# Designing an antibody Fv against a SnoaL-like protein

## The starting complex

The starting design is an antibody Fv set against the strands and adjoining loops of a bacterial SnoaL-like protein, possibly one domain of a larger chain. All structures and binding outcomes here are computed, not measured.

Target: MIRPFNARMKAPLKPAIRNVYADGDTVIVFFDARGIARDGKPYVNTYAWFLDMRDDRIIRASAFFDSVAFNDFWTRVTPSE

Starting design: VH: EVQLVESGGGLVKPGGSLRLSCAASGFTISDNYINWVRQAPGKGLEWVGRIPSYLSEEPTDYAAPVKGRFTISRDDSKNTLYLQMNSLKSEDTAVYYCTTLIFDIEKLRLIPYWGQGTLVTVSS VL: QSVLTQPPSVSGAPGQRVTISCTGSSSNIGKGDSVYWYQQLPGTAPKLIIYGNKKRPSGVPDRFSASKSGPSASLAITGLQAEDEADYYCQSYDDSLDDPRVFGTGTKVTVL

Predicted complex (target, then binder):
Amino acid sequence: MIRPFNARMKAPLKPAIRNVYADGDTVIVFFDARGIARDGKPYVNTYAWFLDMRDDRIIRASAFFDSVAFNDFWTRVTPSE
Amino acid sequence: EVQLVESGGGLVKPGGSLRLSCAASGFTISDNYINWVRQAPGKGLEWVGRIPSYLSEEPTDYAAPVKGRFTISRDDSKNTLYLQMNSLKSEDTAVYYCTTLIFDIEKLRLIPYWGQGTLVTVSS
Amino acid sequence: QSVLTQPPSVSGAPGQRVTISCTGSSSNIGKGDSVYWYQQLPGTAPKLIIYGNKKRPSGVPDRFSASKSGPSASLAITGLQAEDEADYYCQSYDDSLDDPRVFGTGTKVTVL
Repeated sequence: MIRPFNARMKAPLKPAIRNVYADGDTVIVFFDARGIARDGKPYVNTYAWFLDMRDDRIIRASAFFDSVAFNDFWTRVTPSE
Repeated sequence: EVQLVESGGGLVKPGGSLRLSCAASGFTISDNYINWVRQAPGKGLEWVGRIPSYLSEEPTDYAAPVKGRFTISRDDSKNTLYLQMNSLKSEDTAVYYCTTLIFDIEKLRLIPYWGQGTLVTVSS
Repeated sequence: QSVLTQPPSVSGAPGQRVTISCTGSSSNIGKGDSVYWYQQLPGTAPKLIIYGNKKRPSGVPDRFSASKSGPSASLAITGLQAEDEADYYCQSYDDSLDDPRVFGTGTKVTVL
């Protein structure tokens, strides 16, 4: 997922943290994000990244985001080779 | 590299006005949620307000004691945040800080930045 | 504005362990909102030492640790050193308030 995502980007995703939450060993980063797709149009989304922590290490990362914005970007933009 | 520098503090009479500046370098202010936090002499920290990133639909938000008197704004061309303080009271005497938390998405790290603070004294 | 309650001071000898409590309510810490901890050395801006209830930013020694249980959080400093003498603040969010950010009352740590 990360490499196919980056292959569609002209400028990388820049996050802006709204809030950070936590429950037990899980840290949740809630952020707005904007990048520039290869077609020159912005990709804008809002993410919640769930970072499962153990001994100061991230052992798993899960993302929740707007699938309408993602699918528009994903289907509109051809990845670079 | 990343730096926040507050300025504009000083002595002002009750009922007066003052505008604080928070100049940023090493990152773009409009891309981030930025907070003002204050600390009265010898007292603890108190949140003042927050301006969202330009991408957010959320309004600028303020603590109850300052709502209606203080306004947060930014000038993107100068990469500078402002706190306009009106109808100042002695209770507003404090060191004022701007602060932000940046997500390094590649390293999955949260990086805090604080300015050095600027002192506002409201006294007759 | 709601505040999180901390003891005004704690003290310990070098090498000892000290703990700082931070007591909130069901509308902030007890609701599952994250807790931050700040260290403020005399005459300086606060420094973030804990976020996400227990995570240390890069450069913060592992002798600082934190936990959260119900409406309360705790910061622990083991192997206490003279440089740890500072004021410490907890912070959380309160979903029941117009101003969602709340700080603790602050705790002065004294190294004997």

Binder residues are labelled VH or VL, and residues without a chain label belong to the target. Numbering is sequential along each chain and follows no antibody scheme.

CDR-H3 lays VH L101, F103, I105, L108 and L110 on a hydrophobic surface that includes target I17, V29, F31, W49 and I58. CDR-H1 and CDR-H2 make polar contacts with target R18, D32 and R34. CDR-L1 meets target V20 and Y21, while CDR-L2 forms salt bridges with target D25 and D56.

Each candidate is made from, and compared with, the best design so far, called the parent.

## Around the target strand from P15 to A22

Q: What does VH R50→F / VL Y36→W do to binding?

A: Predicted binding is about unchanged, so the parent stays. VH F50 gives up the arginine's hydrogen bond to the R18 backbone, and VH Y33 also loses its bond to R18. VL W36 packs on V20, which the tyrosine only grazed. Added packing may offset the lost bonds, but the two effects cannot be separated.

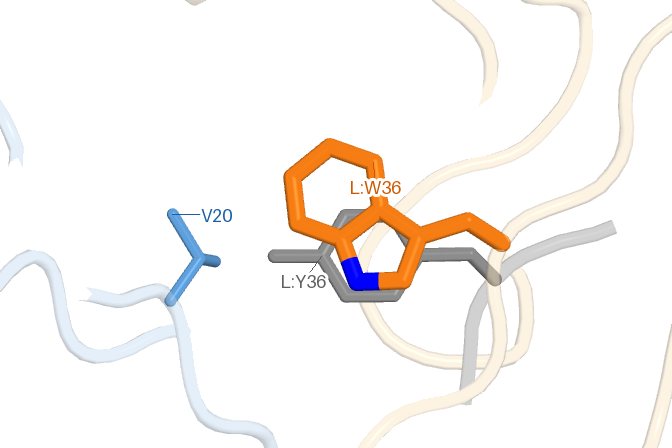
VL Y36→W beside target V20, with the old side chain gray, the new one orange and target residues blue. These views use one predicted model apiece and draw its polar contacts as dashes; only those that persist from model to model count as bonds in the text.

Q: How would a candidate carrying VH F103→Y / VL K54→S fare?

A: Likely far worse than the parent, with no reliable placement on the target. In the parent, VH F103 sits among P15, I17, V29 and F31, and VL K54 pairs with D25. Burying a hydroxyl among nonpolar groups could be costly, as could removing the salt bridge. Either or both may be responsible.

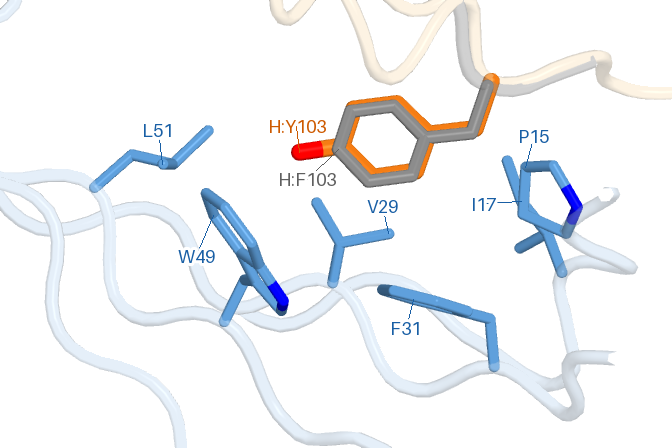
VH F103→Y with target P15, I17, V29, F31, W49 and L51.

## The light-chain loops

Q: How does VL K55→F compare with the parent?

A: It probably outperforms the parent, and it is carried forward. The CDR-L2 lysine packed on M53 and hydrogen-bonded to the D56 backbone. Phenylalanine keeps M53 and adds D25 and V27, while VL Y51 gains packing on V27 and VL R56 gains a backbone bond to D56. A ring seems to cover this partly hydrophobic patch better than a charged chain.

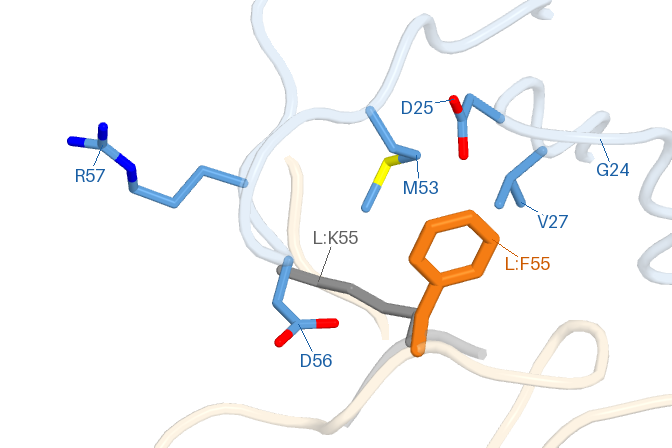
VL K55→F with target G24, D25, V27, M53, D56 and R57.

Q: Is VL Y93→R a step up, down or sideways?

A: A predicted step up, making this the new parent. The CDR-L3 tyrosine had no stable target contact, and arginine only brushes N19 and Y21. The benefit may be indirect, through CDR-L1. VL G32 gains a backbone hydrogen bond with A22, and VL D33 bonds to N19 and packs on Y21, although VL S34 loses its side-chain bond to V20 and its packing on Y21.

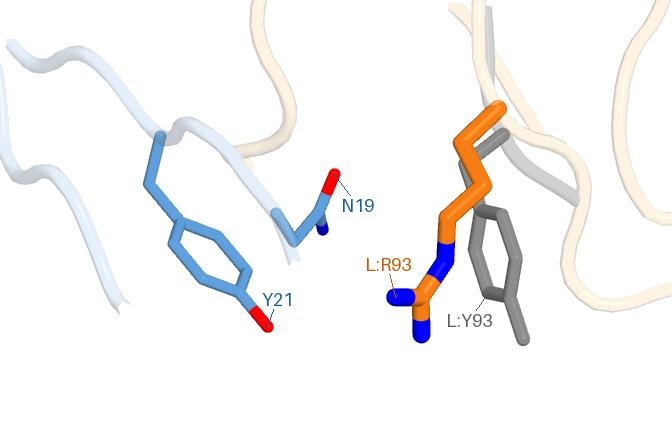
VL Y93→R with target N19 and Y21.

## CDR-H3 on the hydrophobic surface

Q: What effect does VH L101→F / VH L108→E have on binding?

A: It is predicted to impair binding severely. VH F101 keeps I17 and adds V20, but VH E108 retains only I58, losing the leucine's contact with W49. CDR-L1 also loses hydrogen bonds to N19, V20 and A22. A carboxylate on a nonpolar surface is a plausible cause, though the larger ring could also displace the light chain.

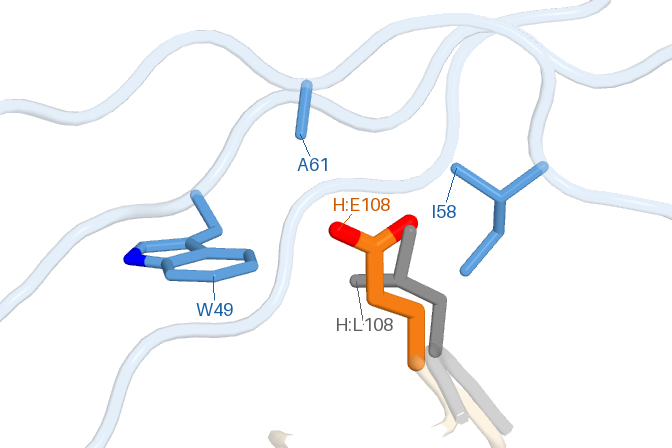
VH L108→E with target W49, I58 and A61.

## The light chain along N19 to D23

Q: Were the binder to carry VL S34→E, how would it do?

A: Likely worse than the parent. Serine packs on V20 and shares a backbone hydrogen bond with it. Glutamate instead packs on Y21 and A22 and bonds to the A22 backbone, while VL G32 and D33 lose their hold on the strand. The longer side chain appears to disturb the loop's close fit.

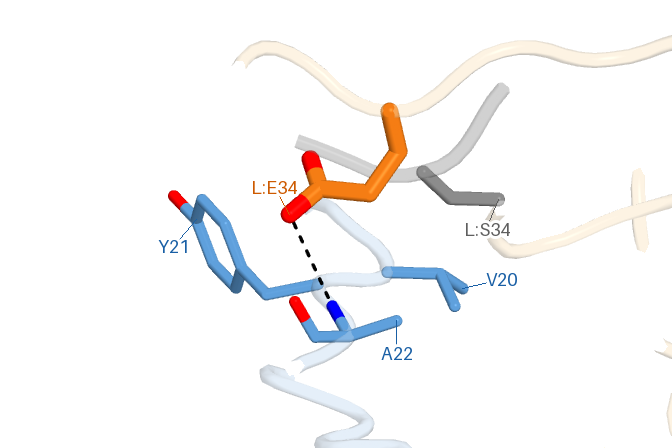
VL S34→E with target V20, Y21 and A22.

Q: How does VL R93→W measure up?

A: It probably underperforms the parent. Tryptophan packs on N19, which arginine hardly reached, but the bonds from VL G32 to A22 and VL D33 to N19 disappear. VL S34 returns to its starting contacts. With both tyrosine and tryptophan trailing arginine, this position seems to matter through its influence on CDR-L1.

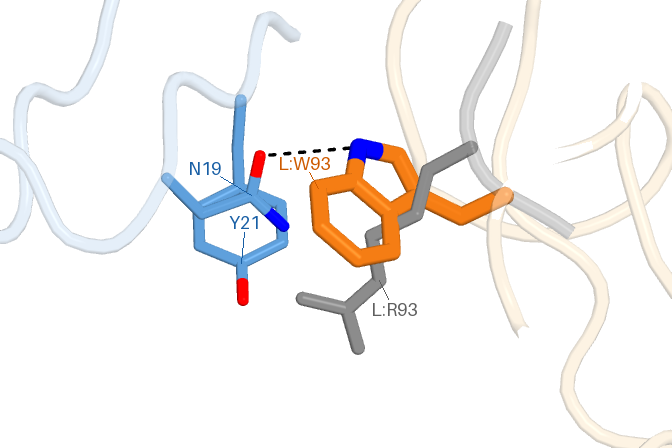
VL R93→W with target N19 and Y21.

Q: Should VL G32→L count as a downgrade, an upgrade or neither?

A: Neither, as the prediction is essentially level, and the parent stays. Leucine keeps glycine's backbone bond with A22 and adds packing on Y21 and D23, while VL D33 loses its contacts with N19 and Y21. One set of contacts seems to replace another.

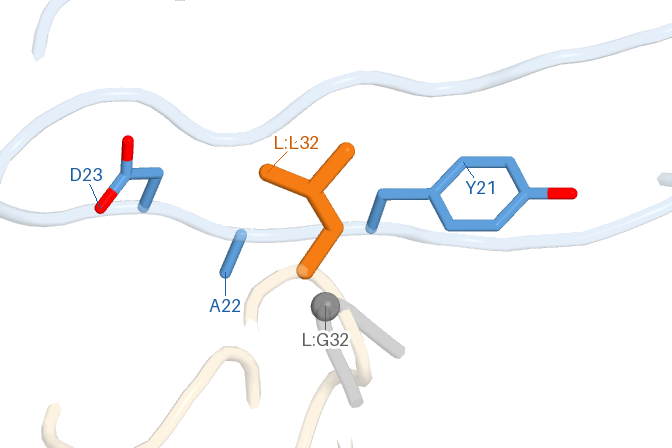
VL G32→L with target Y21, A22 and D23.

## The patch at W49 and I58

Q: What does VH L108→F do to binding?

A: It weakens predicted binding. Phenylalanine packs on W49 and I58 just as leucine does, so the contacts do not explain the drop. The rigid ring may simply fit less well.

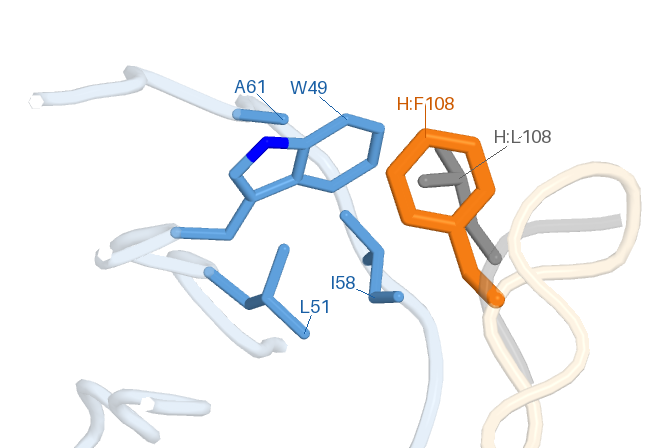
VH L108→F with target W49, L51, I58 and A61.

## CDR-H1 and the light-chain contacts

Q: How would the binder fare with VH N32→D / VL G52→D?

A: Likely far worse, and no dependable pose emerges. In the parent, VH N32 lies at the edge of P15 and A16, and VL G52 just reaches A22 and V27. Both substitutions bring negative charge beside nonpolar residues, and the second adds a side chain where room may be scarce. Neither can be blamed alone.

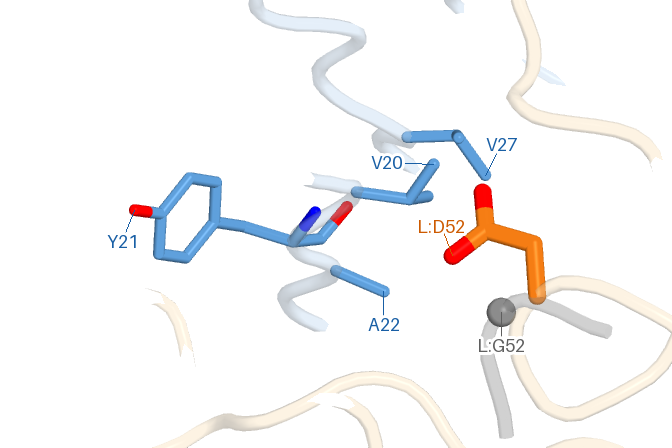
VL G52→D, laid onto the parent's pose, with target V20, Y21, A22 and V27.

Q: How does VL D33→Y perform against the parent?

A: It probably falls short. Aspartate bonds to N19 and packs on Y21, whereas tyrosine finds no lasting contact. The flanking VL G32 and S34 also lose their backbone bonds to A22 and V20. That wider loosening may explain the cost, since VL G32→L shed the aspartate's contacts without a penalty.

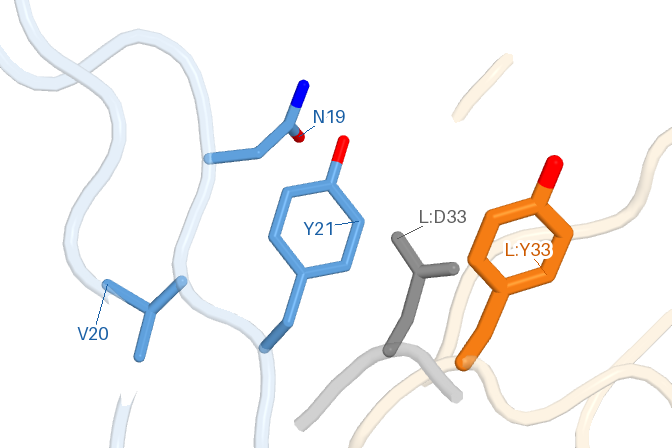
VL D33→Y with target N19, V20 and Y21.

Q: Is VL S34→L a downgrade, an upgrade or a lateral move?

A: A predicted downgrade. Like glutamate, leucine leaves V20 for Y21 and A22. CDR-H3 gains some packing, but VH Y33 and R50 lose hydrogen bonds to D32 and R18. A charged and a nonpolar replacement both do worse than serine, which suggests that size is the constraint.

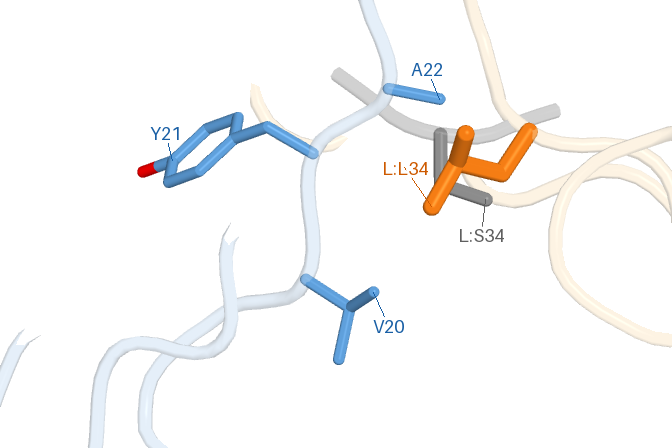
VL S34→L with target V20, Y21 and A22.

## CDR-L2 at target D56

Q: What effect does VL R56→M have?

A: It leaves predicted binding about the same, and the parent is kept. Methionine preserves the backbone hydrogen bond and packing with D56 but cannot form arginine's salt bridge. That charge pair apparently contributes little, perhaps because water competes for it.

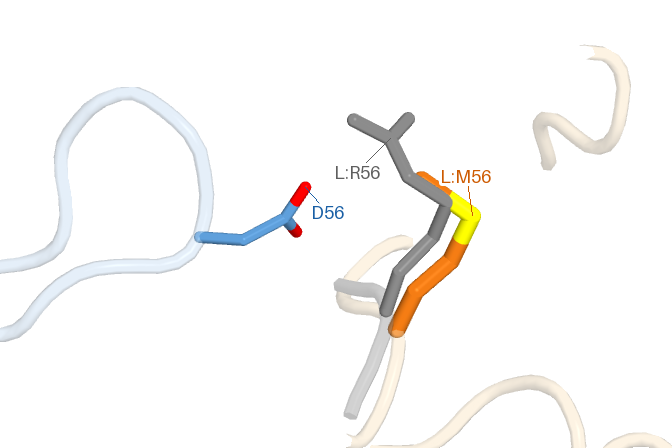
VL R56→M with target D56.

Q: How would VL R56→N fare?

A: Likely on par with the parent, which again stays. Asparagine loses both the salt bridge and the packing on D56, keeping only the backbone bond. The side chain here seems largely interchangeable.

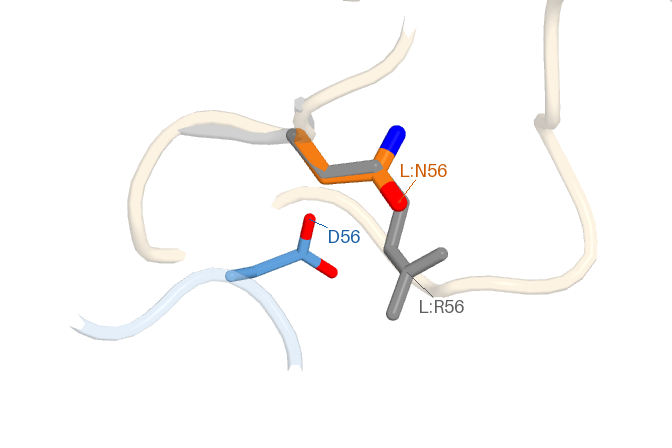
VL R56→N with target D56.

## CDR-L1 beside V20 and A22

Q: How does VL G32→S / VL Y36→F compare?

A: It probably matches the parent and is not carried forward. VL S32 keeps the backbone bond with A22, as glycine and leucine do. VL F36 packs more closely on V20 than tyrosine, and VH E58 regains a salt bridge with R18. These added contacts bring no clear predicted benefit.

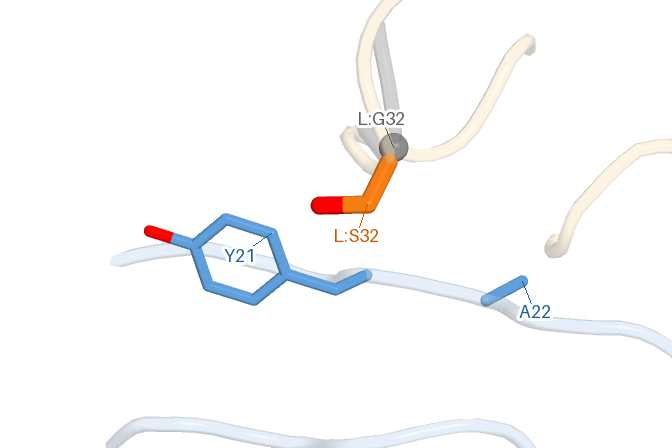
VL G32→S with target Y21 and A22.

## The hydrophobic contacts and their borders

Q: Is VH L108→M a step down, up or sideways?

A: Sideways in the prediction, so leucine stays. Methionine makes the same contacts with W49 and I58. Set beside the phenylalanine result, this suggests the site prefers a pliable aliphatic side chain to a ring.

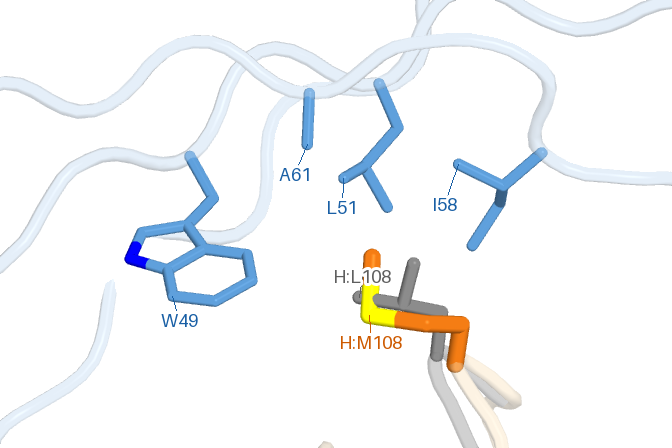
VH L108→M with target W49, L51, I58 and A61.

Q: What does VH L110→F / VL F55→E do to binding?

A: It is predicted to impair binding greatly, leaving no trustworthy pose. In the parent, VH L110 packs on V29 and VL F55 covers D25, V27 and M53. The new ring may crowd V29, while glutamate replaces useful packing with a negative charge near D25. Their separate effects are unknown.

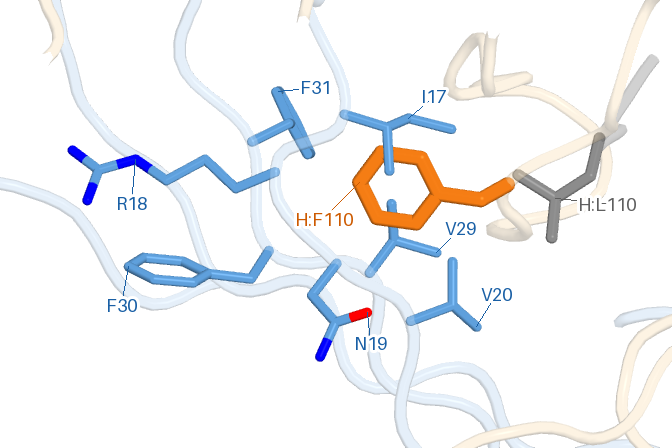
VH L110→F, laid onto the parent's pose, with target I17, R18, N19, V20, V29, F30 and F31.

Q: How would the binder do with VH N32→Q / VH I105→L?

A: Likely better than the parent, and both substitutions are kept. Glutamine, longer than asparagine, turns a glancing contact into a hydrogen bond with the P15 backbone. VH L105 keeps P15 and W49 and exchanges F31 for L13. Extra reach and different branching could each help, so the credit goes to the pair.

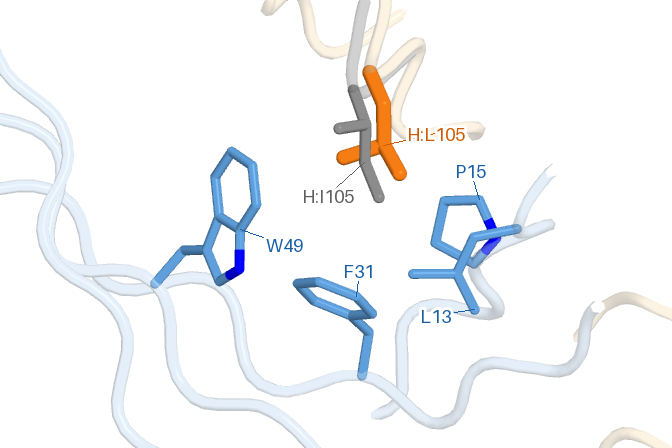
VH I105→L with target L13, P15, F31 and W49.

## What this target wants

The best design carries VH N32→Q / VH I105→L / VL K55→F / VL Y93→R. Its modelled interface is confident, and it is predicted to bind far better than the starting design.

Final design: VH: EVQLVESGGGLVKPGGSLRLSCAASGFTISDQYINWVRQAPGKGLEWVGRIPSYLSEEPTDYAAPVKGRFTISRDDSKNTLYLQMNSLKSEDTAVYYCTTLIFDLEKLRLIPYWGQGTLVTVSS VL: QSVLTQPPSVSGAPGQRVTISCTGSSSNIGKGDSVYWYQQLPGTAPKLIIYGNKFRPSGVPDRFSASKSGPSASLAITGLQAEDEADYYCQSRDDSLDDPRVFGTGTKVTVL

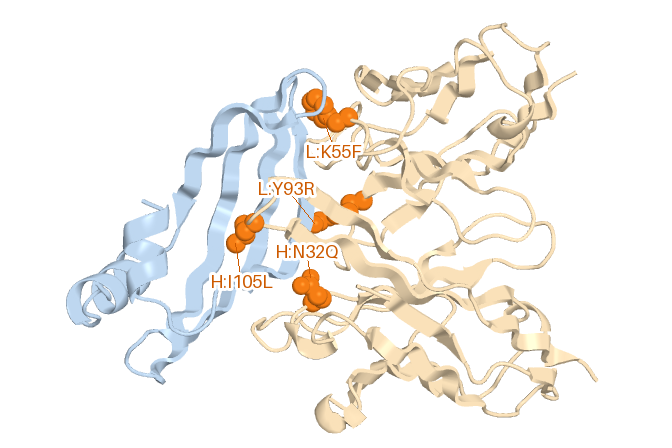
The final complex, with the target pale blue, the binder pale orange and the side chains that differ from the start as orange spheres.

The predictions favor a nonpolar CDR-H3 over target P15, I17, V29, F31, W49 and I58. That means phenylalanine at VH 103, leucine at VH 101, 105 and 110, and leucine or methionine, but no ring, at VH 108. At the border, VH Q32 reaches the P15 backbone, and VH Y33, R50 and Y54 supply hydrogen bonds to target D32, R18 and R34.

In the light chain, they favor phenylalanine at VL 55 against target V27 and M53, and a CDR-L1 lying close along N19 to A22. That fit goes with a small serine at VL 34, aspartate at VL 33 and arginine at VL 93. VL 32, 36 and 56 tolerate the alternatives tried.

Avoid bulk at VL 33 and 34. Be wary of acidic or hydroxyl groups on the hydrophobic surfaces, larger rings at VH 101 and 110, and losing the VL K54 salt bridge, although the evidence for these comes only from paired substitutions.